Scientist: An alanine-flanked valine lies on one helix of this site, with another valine and a pair of arginines further along. The protein is a helix-turn-helix transcriptional regulator from Gemmiger, possibly just one domain of it.

The target sequence is MKINTAKIELMAAKQGMTETMLAAAMKMTPQNYYTIRRRGSCKAVTVVRIARALNCEPEEIIIPES

The starting minibinder, of 79 residues, is SEEERARALGRVLDGLAEMMRNDPREFRRFLRLTRLLSRAFIREYERSSPAERREMARELARDVPEDVEEILRLWEELQ

The predicted pose of the binder on its target:
């Protein structure tokens, strides 16, 4: 699934979360998160983990593919 | 238990995939109640192999157990 990494980073920053804190909230290593951010995509379950960590809905961070 | 929760969630996700095809209005209504499930997630689940489906359900049951319990409760009320 394609994700809006800029929006994820903005939402995290608004909540005072560093990349390390965001990765920890998603129960992943910072390196794993960095790979996802650079790729701009992740598994559907990972989208749920990101949305839960940011306390948002998945639709806010998903880039529709068609 | 986590295993029992994962199996129950798998049945719900299977039912949602069927509902997405057969009753899209009810499907969208249910998704709005769950907050963490999306059409995109259910499409990914539907396109996944049986083994991948089991892993997806297991990962959710492990990672967001309280949200999964709420999804199970909402599904039970629909039945």
């Amino acid at each position: 699934m394609k994700i809006n990494t800029a929006k994820i980073e903005l939402m995290a920053a608004k909540q005072g979360m560093t990349e390390t804190m965001l990765a920890a909230a998603m129960k992943m290593t910072p390196q794993n998160y960095y790979t996802i951010r650079r790729r701009g995509s992740c598994k559907a379950v990972t989208v749920v983990r990101i949305a839960r960590a940011l306390n948002c809905e998945p639709e806010e961070i998903i880039i529709p593919e068609s | 238990s986590e295993e029992e929760r994962a199996r129950a969630l798998g049945r719900v996700l299977d039912g949602l995939a069927e509902m997405m095809r057969n009753d899209p209005r009810e499907f969208r209504r249910f998704l709005r109640l769950t907050r963490l499930l999306s059409r995109a997630f259910i499409r990914e689940y539907e396109r996944s192999s049986p083994a991948e489906r089991r892993e997806m359900a297991r990962e959710l049951a492990r990672d967001v157990p309280e949200d999964v319990e709420e999804i199970l409760r909402l599904w039970e009320e629909l039945q």

Colleague: Every structure and binding effect here is a computational prediction rather than a measurement. Each variant is compared with its parent, the best design up to that point.

Scientist: What happens with L36A, E44D and E59I together?

Colleague: That variant is predicted to bind far worse, with no reliable placement on the target. In the parent, loop residue Leu36 rests against the target's Val48, Ala51 and Arg52, while the binder's Glu44 in helix 3 and Glu59 in helix 4 touch target Ala44 and Val45, respectively. Alanine removes most of leucine's nonpolar surface, a plausible cost, though the three effects can't be separated.

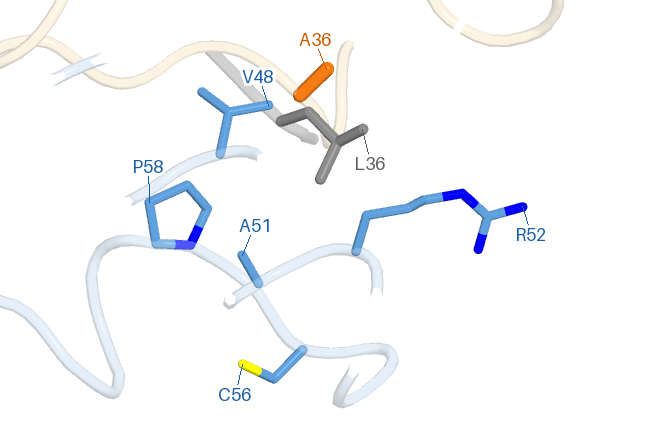
L36A overlaid on the parent's pose near target Val48, Ala51 and Arg52, with the old side chain gray, the new one orange and target residues blue. These views use one predicted model apiece and draw its polar contacts as dashes; a bond that most other predictions lack is treated as absent in the text.

Scientist: And E44K with M56L?

Colleague: The calculation strongly disfavors them and finds no convincing complex. Lysine reverses the charge beside target Ala44. In binder helix 4, leucine replaces the flexible methionine lying against target Val45, and its branched shape may fit less easily.

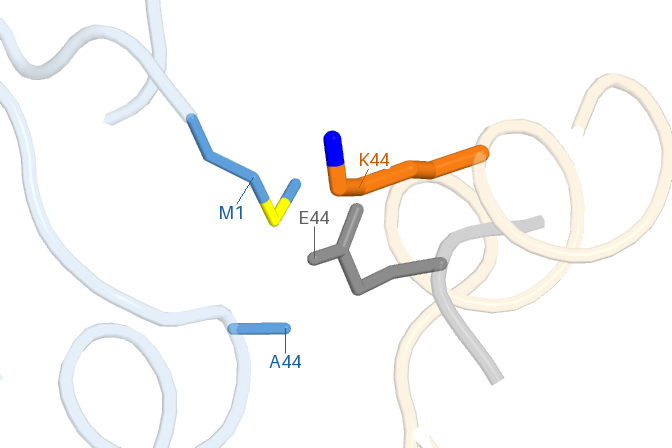
E44K with target Met1 and Ala44.

Scientist: How about A40T, E59V and D63L?

Colleague: Predicted binding is much worse, and the pose is uncertain. Binder Ala40, in helix 3, touches target Met1, and Asp63, in helix 4, forms a salt bridge with target Arg49. Leucine can't make that bridge, and threonine and valine are beta-branched residues that tend to suit helices poorly, so several costs may add up.

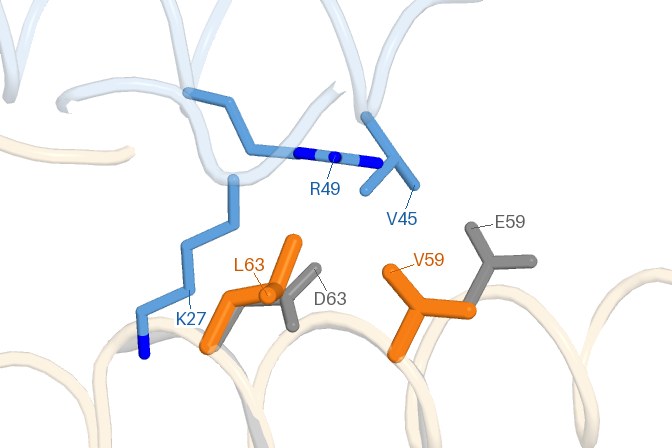
D63L and E59V overlaid on the parent's pose, with target Lys27, Val45 and Arg49.

Scientist: What do F41Y, M56A and E59Q do?

Colleague: They are computed to be very unfavorable, leaving no dependable pose. From binder helix 3, Phe41 covers the target's Ala44, Val45 and Val48. Tyrosine may push a hydroxyl into this nonpolar patch, while alanine shortens the side chain that meets Val45 and glutamine removes a nearby negative charge.

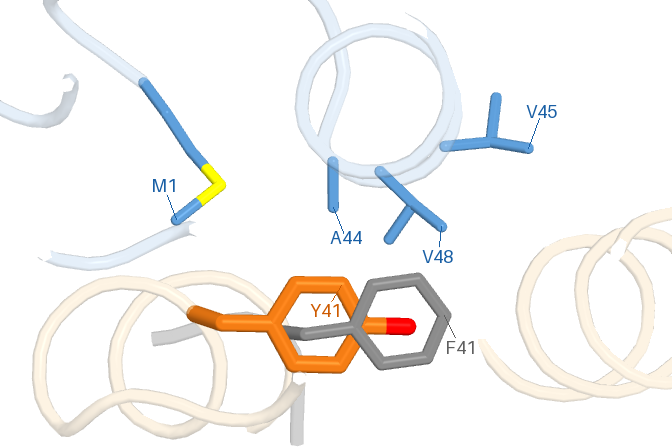
F41Y with target Met1, Ala44, Val45 and Val48.

Scientist: Suppose the replacements are L36Q and S38R.

Colleague: The pair is predicted to bind worse, and its placement is unreliable. Both sit in the same binder loop. Glutamine brings a polar amide to leucine's spot by target Val48 and Ala51, and arginine is much larger than the serine that touches target Pro58. Either could disturb the fit.

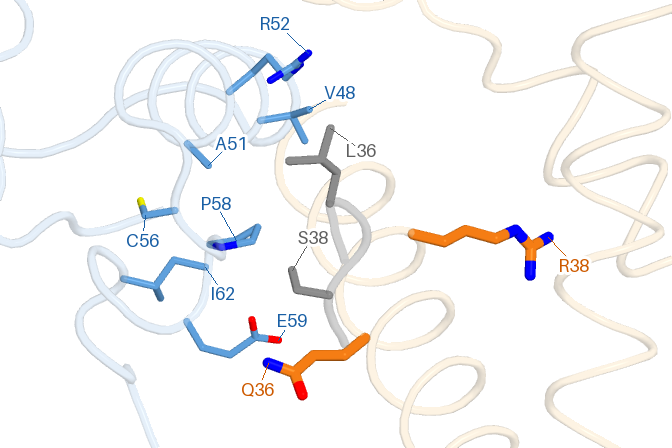
L36Q and S38R overlaid on the parent's pose, with target Val48, Ala51, Arg52 and Pro58.

Scientist: What about L36T, E44M and E59M?

Colleague: This set is predicted to be highly deleterious, with no trustworthy complex. Threonine is shorter and more polar than binder Leu36. Methionines might seem suited to target Ala44 and Val45, but any benefit is hidden by the accompanying changes, including the loss of two acids near a positively charged surface.

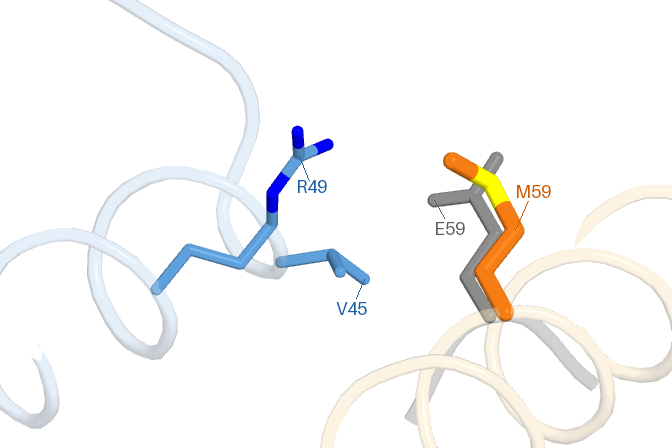
E59M overlaid on the parent's pose, with target Val45 and Arg49.

Scientist: Take R35K, L36E and S38R.

Colleague: Binding is predicted to be far worse, and no pose stands out. Binder Arg35, also in the loop, only grazes target Glu57 and Pro58, and lysine keeps its charge. I suspect the glutamate more: target Arg52 is close, but a carboxylate is a poor partner for Val48 and Ala51.

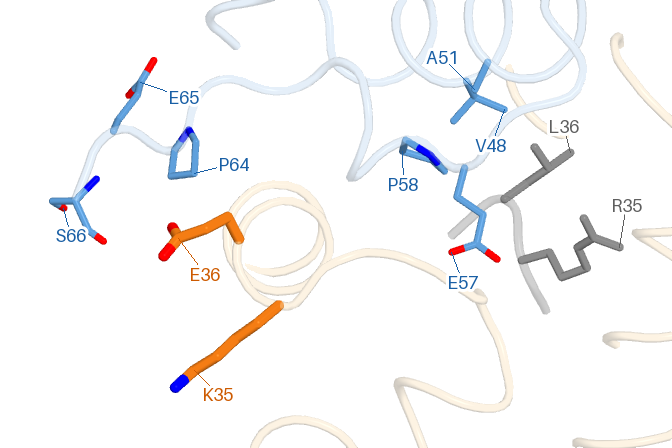
L36E and R35K overlaid on the parent's pose, with target Val48, Ala51, Glu57 and Pro58.

Scientist: How do E26A, D63Y and E76R fare?

Colleague: This variant is predicted to bind far better and becomes the parent. Binder Tyr63 gives up aspartate's salt bridge but lies against both Lys27 and Arg49 of the target, and an aromatic ring suits such long, positively charged side chains. Binder Glu59 now pairs with Arg49, and binder Glu44 gains a hydrogen bond to the backbone of target Ala44.

Binder positions 26 and 76, in helices 2 and 5, have no lasting target contact before or after. Tyrosine is therefore the likeliest contributor, although it isn't isolated.

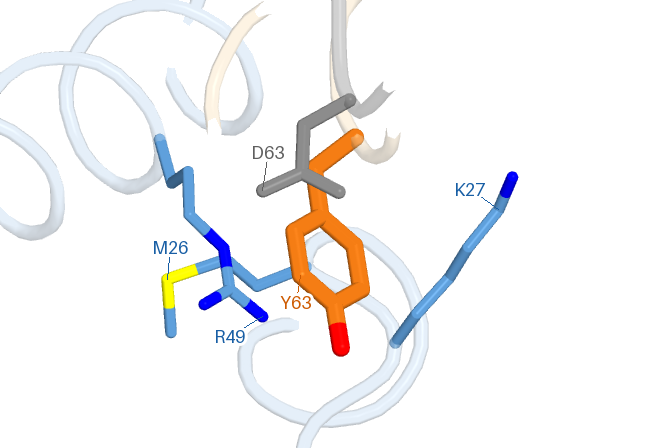
D63Y with target Met26, Lys27 and Arg49.

Scientist: On that parent, what about R35K, F41L and E44F?

Colleague: They are heavily disfavored by the calculation, which no longer settles on a pose. Leucine offers less surface than binder Phe41 to the target's alanine and valines. Phenylalanine at binder position 44 has no side-chain group to hydrogen bond with the target backbone, so both helix 3 changes may hurt.

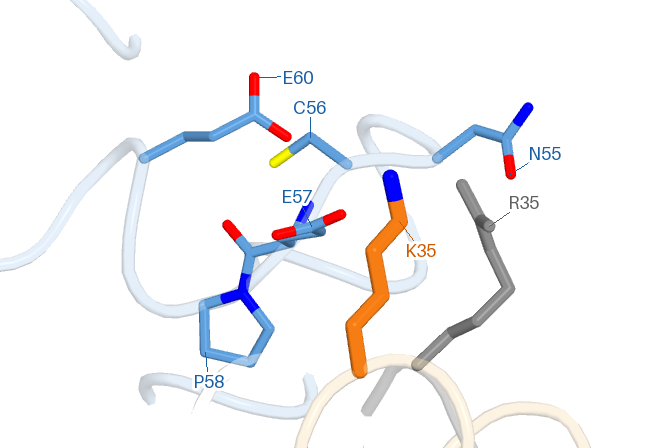
R35K with target Asn55, Glu57, Pro58 and Glu60.

Scientist: And Y63E with Q79R?

Colleague: The pair is computed to be very unfavorable, with an unresolved pose. Gln79, at the binder's end, makes no persistent contact in the parent, which points toward the loss of Tyr63. Glutamate complements the charge of target Lys27 and Arg49, but that apparently doesn't substitute for the ring's broad surface.

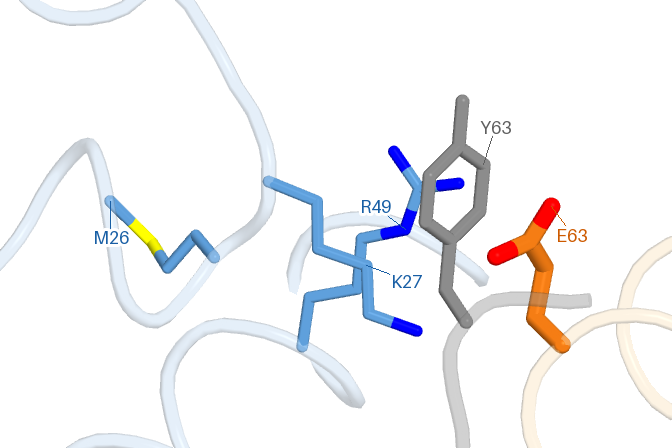
Y63E with target Met26, Lys27 and Arg49.

Scientist: What comes of V64M and E69R?

Colleague: The variant is predicted to bind worse. In the loop after helix 4, binder Val64 touches target Arg52, and methionine extends to Val48 and Arg49 as well. However, binder Leu36 loses target Ala51, Glu44 loses its backbone hydrogen bond, and Glu59 loses its bridge to Arg49. The longer side chain may displace its neighbors, though an indirect effect of binder Arg69, away from the target in helix 5, remains possible.

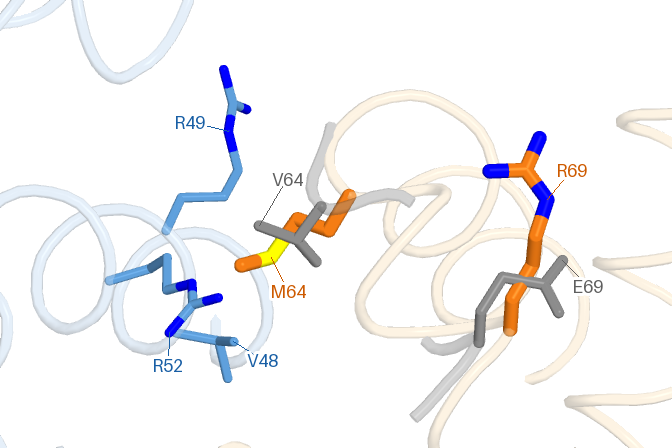
V64M and E69R with target Val48, Arg49 and Arg52.

Scientist: Consider L37V, M56V and E59A.

Colleague: The predicted effect is severely deleterious, and the binder can't be placed with confidence. Its loop residue Leu37 only brushes target Glu59. The binder's own Glu59 does more in this parent, bridging to target Lys43 and Arg49 while touching Val45. Alanine can't form those bridges, and valine has less reach than Met56, so the helix 4 changes seem the likelier cause.

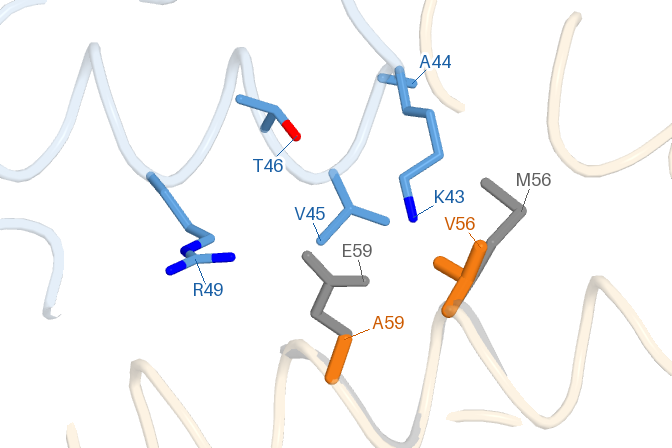
E59A and M56V overlaid on the parent's pose, with target Lys43, Val45 and Arg49.

Scientist: What about R35Y, L36E and V64I?

Colleague: Predicted binding is much worse, without a credible pose. A charge again replaces binder Leu36, probably at the expense of nonpolar packing. Tyrosine alters the loop's edge and isoleucine adds bulk beside target Arg52, but neither can be judged separately.

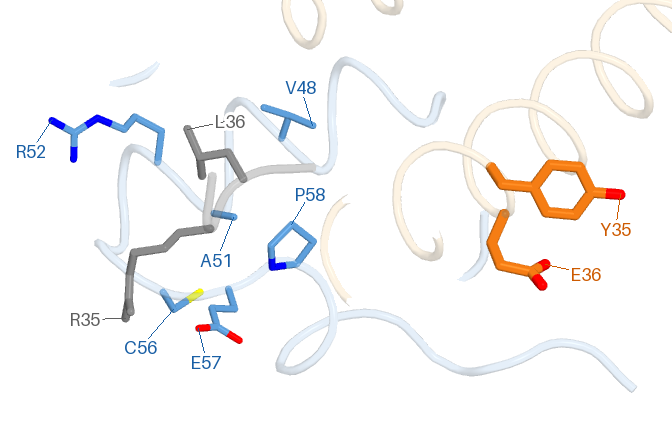
L36E and R35Y overlaid on the parent's pose, with target Val48, Ala51, Arg52 and Glu57.

Scientist: How does the combination of E44D, E59P and L60W do?

Colleague: It is strongly disfavored by the calculation, and the binder takes a different pose. Its Asp44 keeps the hydrogen bond to target Ala44, but Pro59 loses the salt bridges and meets target Val48 and Pro58 instead. Binder Leu60 rests on target Val45 and Val48 in the parent, whereas tryptophan finds no stable contact. Proline may distort helix 4, and tryptophan may be too large.

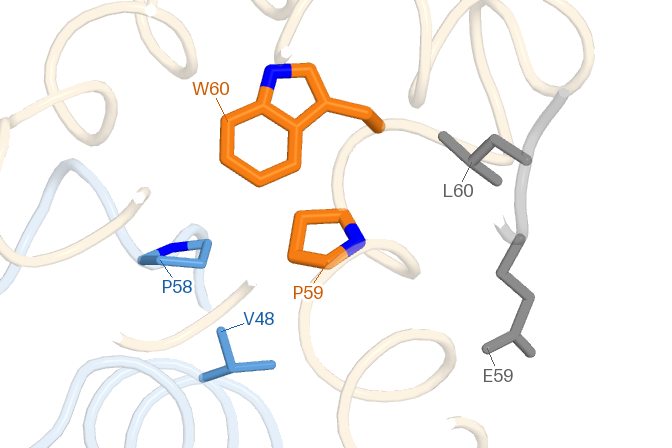
E59P and L60W with target Val48 and Pro58, the parent overlaid on the new pose.

Scientist: And L36Y with E59Y?

Colleague: These are predicted to bind far worse, also in a changed pose. Binder Tyr36 is away from leucine's patch and just skims target Met21. Binder Tyr59 lies against target Ala24, Lys27, Met28 and Thr29, without glutamate's salt bridges. The new contacts apparently don't make up for the old ones.

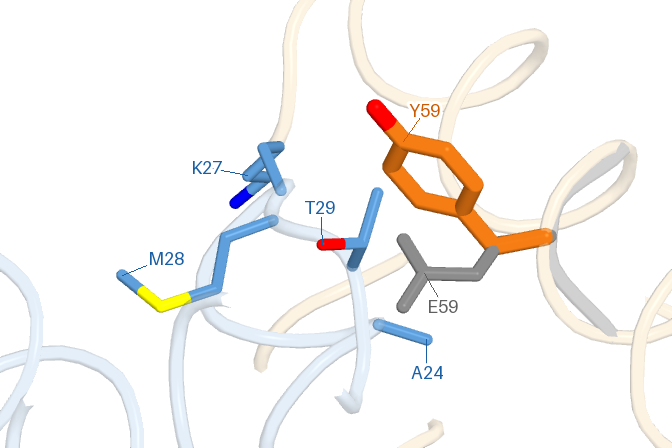
E59Y with target Ala24, Lys27, Met28 and Thr29, the parent overlaid on the new pose.

Scientist: What do F27A and L72I do?

Colleague: They are predicted to be beneficial and are carried forward. Binder positions 27 and 72, in helices 2 and 5, make no sustained target contact in either design, so the contacts don't explain the gain. A change in the binder's internal packing is one possibility.

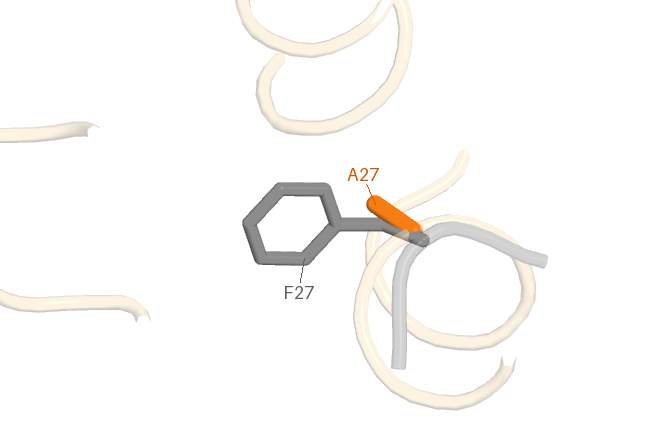
F27A, with no target residue close enough to be drawn.

Scientist: Which design comes out best overall?

Colleague: That one, with E26A, F27A, D63Y, L72I and E76R. It is predicted to bind far better than the start, with a confidently modelled interface.

Its sequence is SEEERARALGRVLDGLAEMMRNDPRAARRFLRLTRLLSRAFIREYERSSPAERREMARELARYVPEDVEEIIRLWRELQ

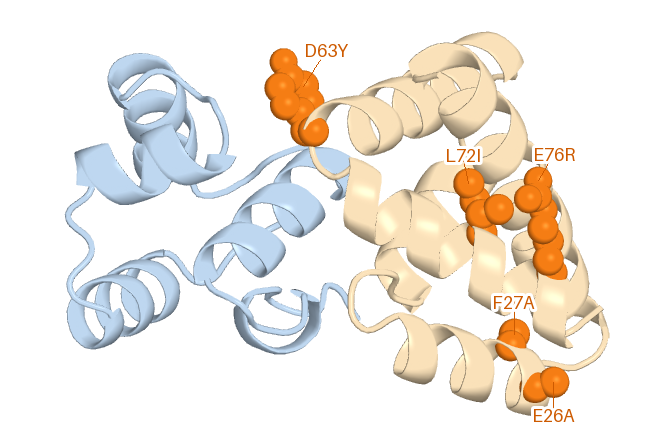
The final complex, with the target pale blue, the binder pale orange and side chains that differ from the start as orange spheres.

Scientist: So what does this target want from a binder?

Colleague: The predictions favor nonpolar cover for the target's Ala44, Val45, Val48 and Ala51, supplied by binder Leu36, Phe41, Met56 and Leu60, with Ala40 against target Met1. Around that patch, they favor binder Glu59 pairing with target Lys43 and Arg49, Asp67 pairing with Arg52, and Glu44 hydrogen bonding to the backbone of Ala44. They also favor an aromatic Tyr63 against target Lys27 and Arg49, and a compact Val64 beside Arg52.

The calculation disfavors variants that shrink the nonpolar side chains, make them polar or charged, add bulk at binder positions 60 or 64, remove Glu59, or trade Tyr63 for an acid. Since replacements always come in groups, these are inferences about individual positions. What the predictions favor most consistently is keeping the nonpolar center and its surrounding polar contacts intact together.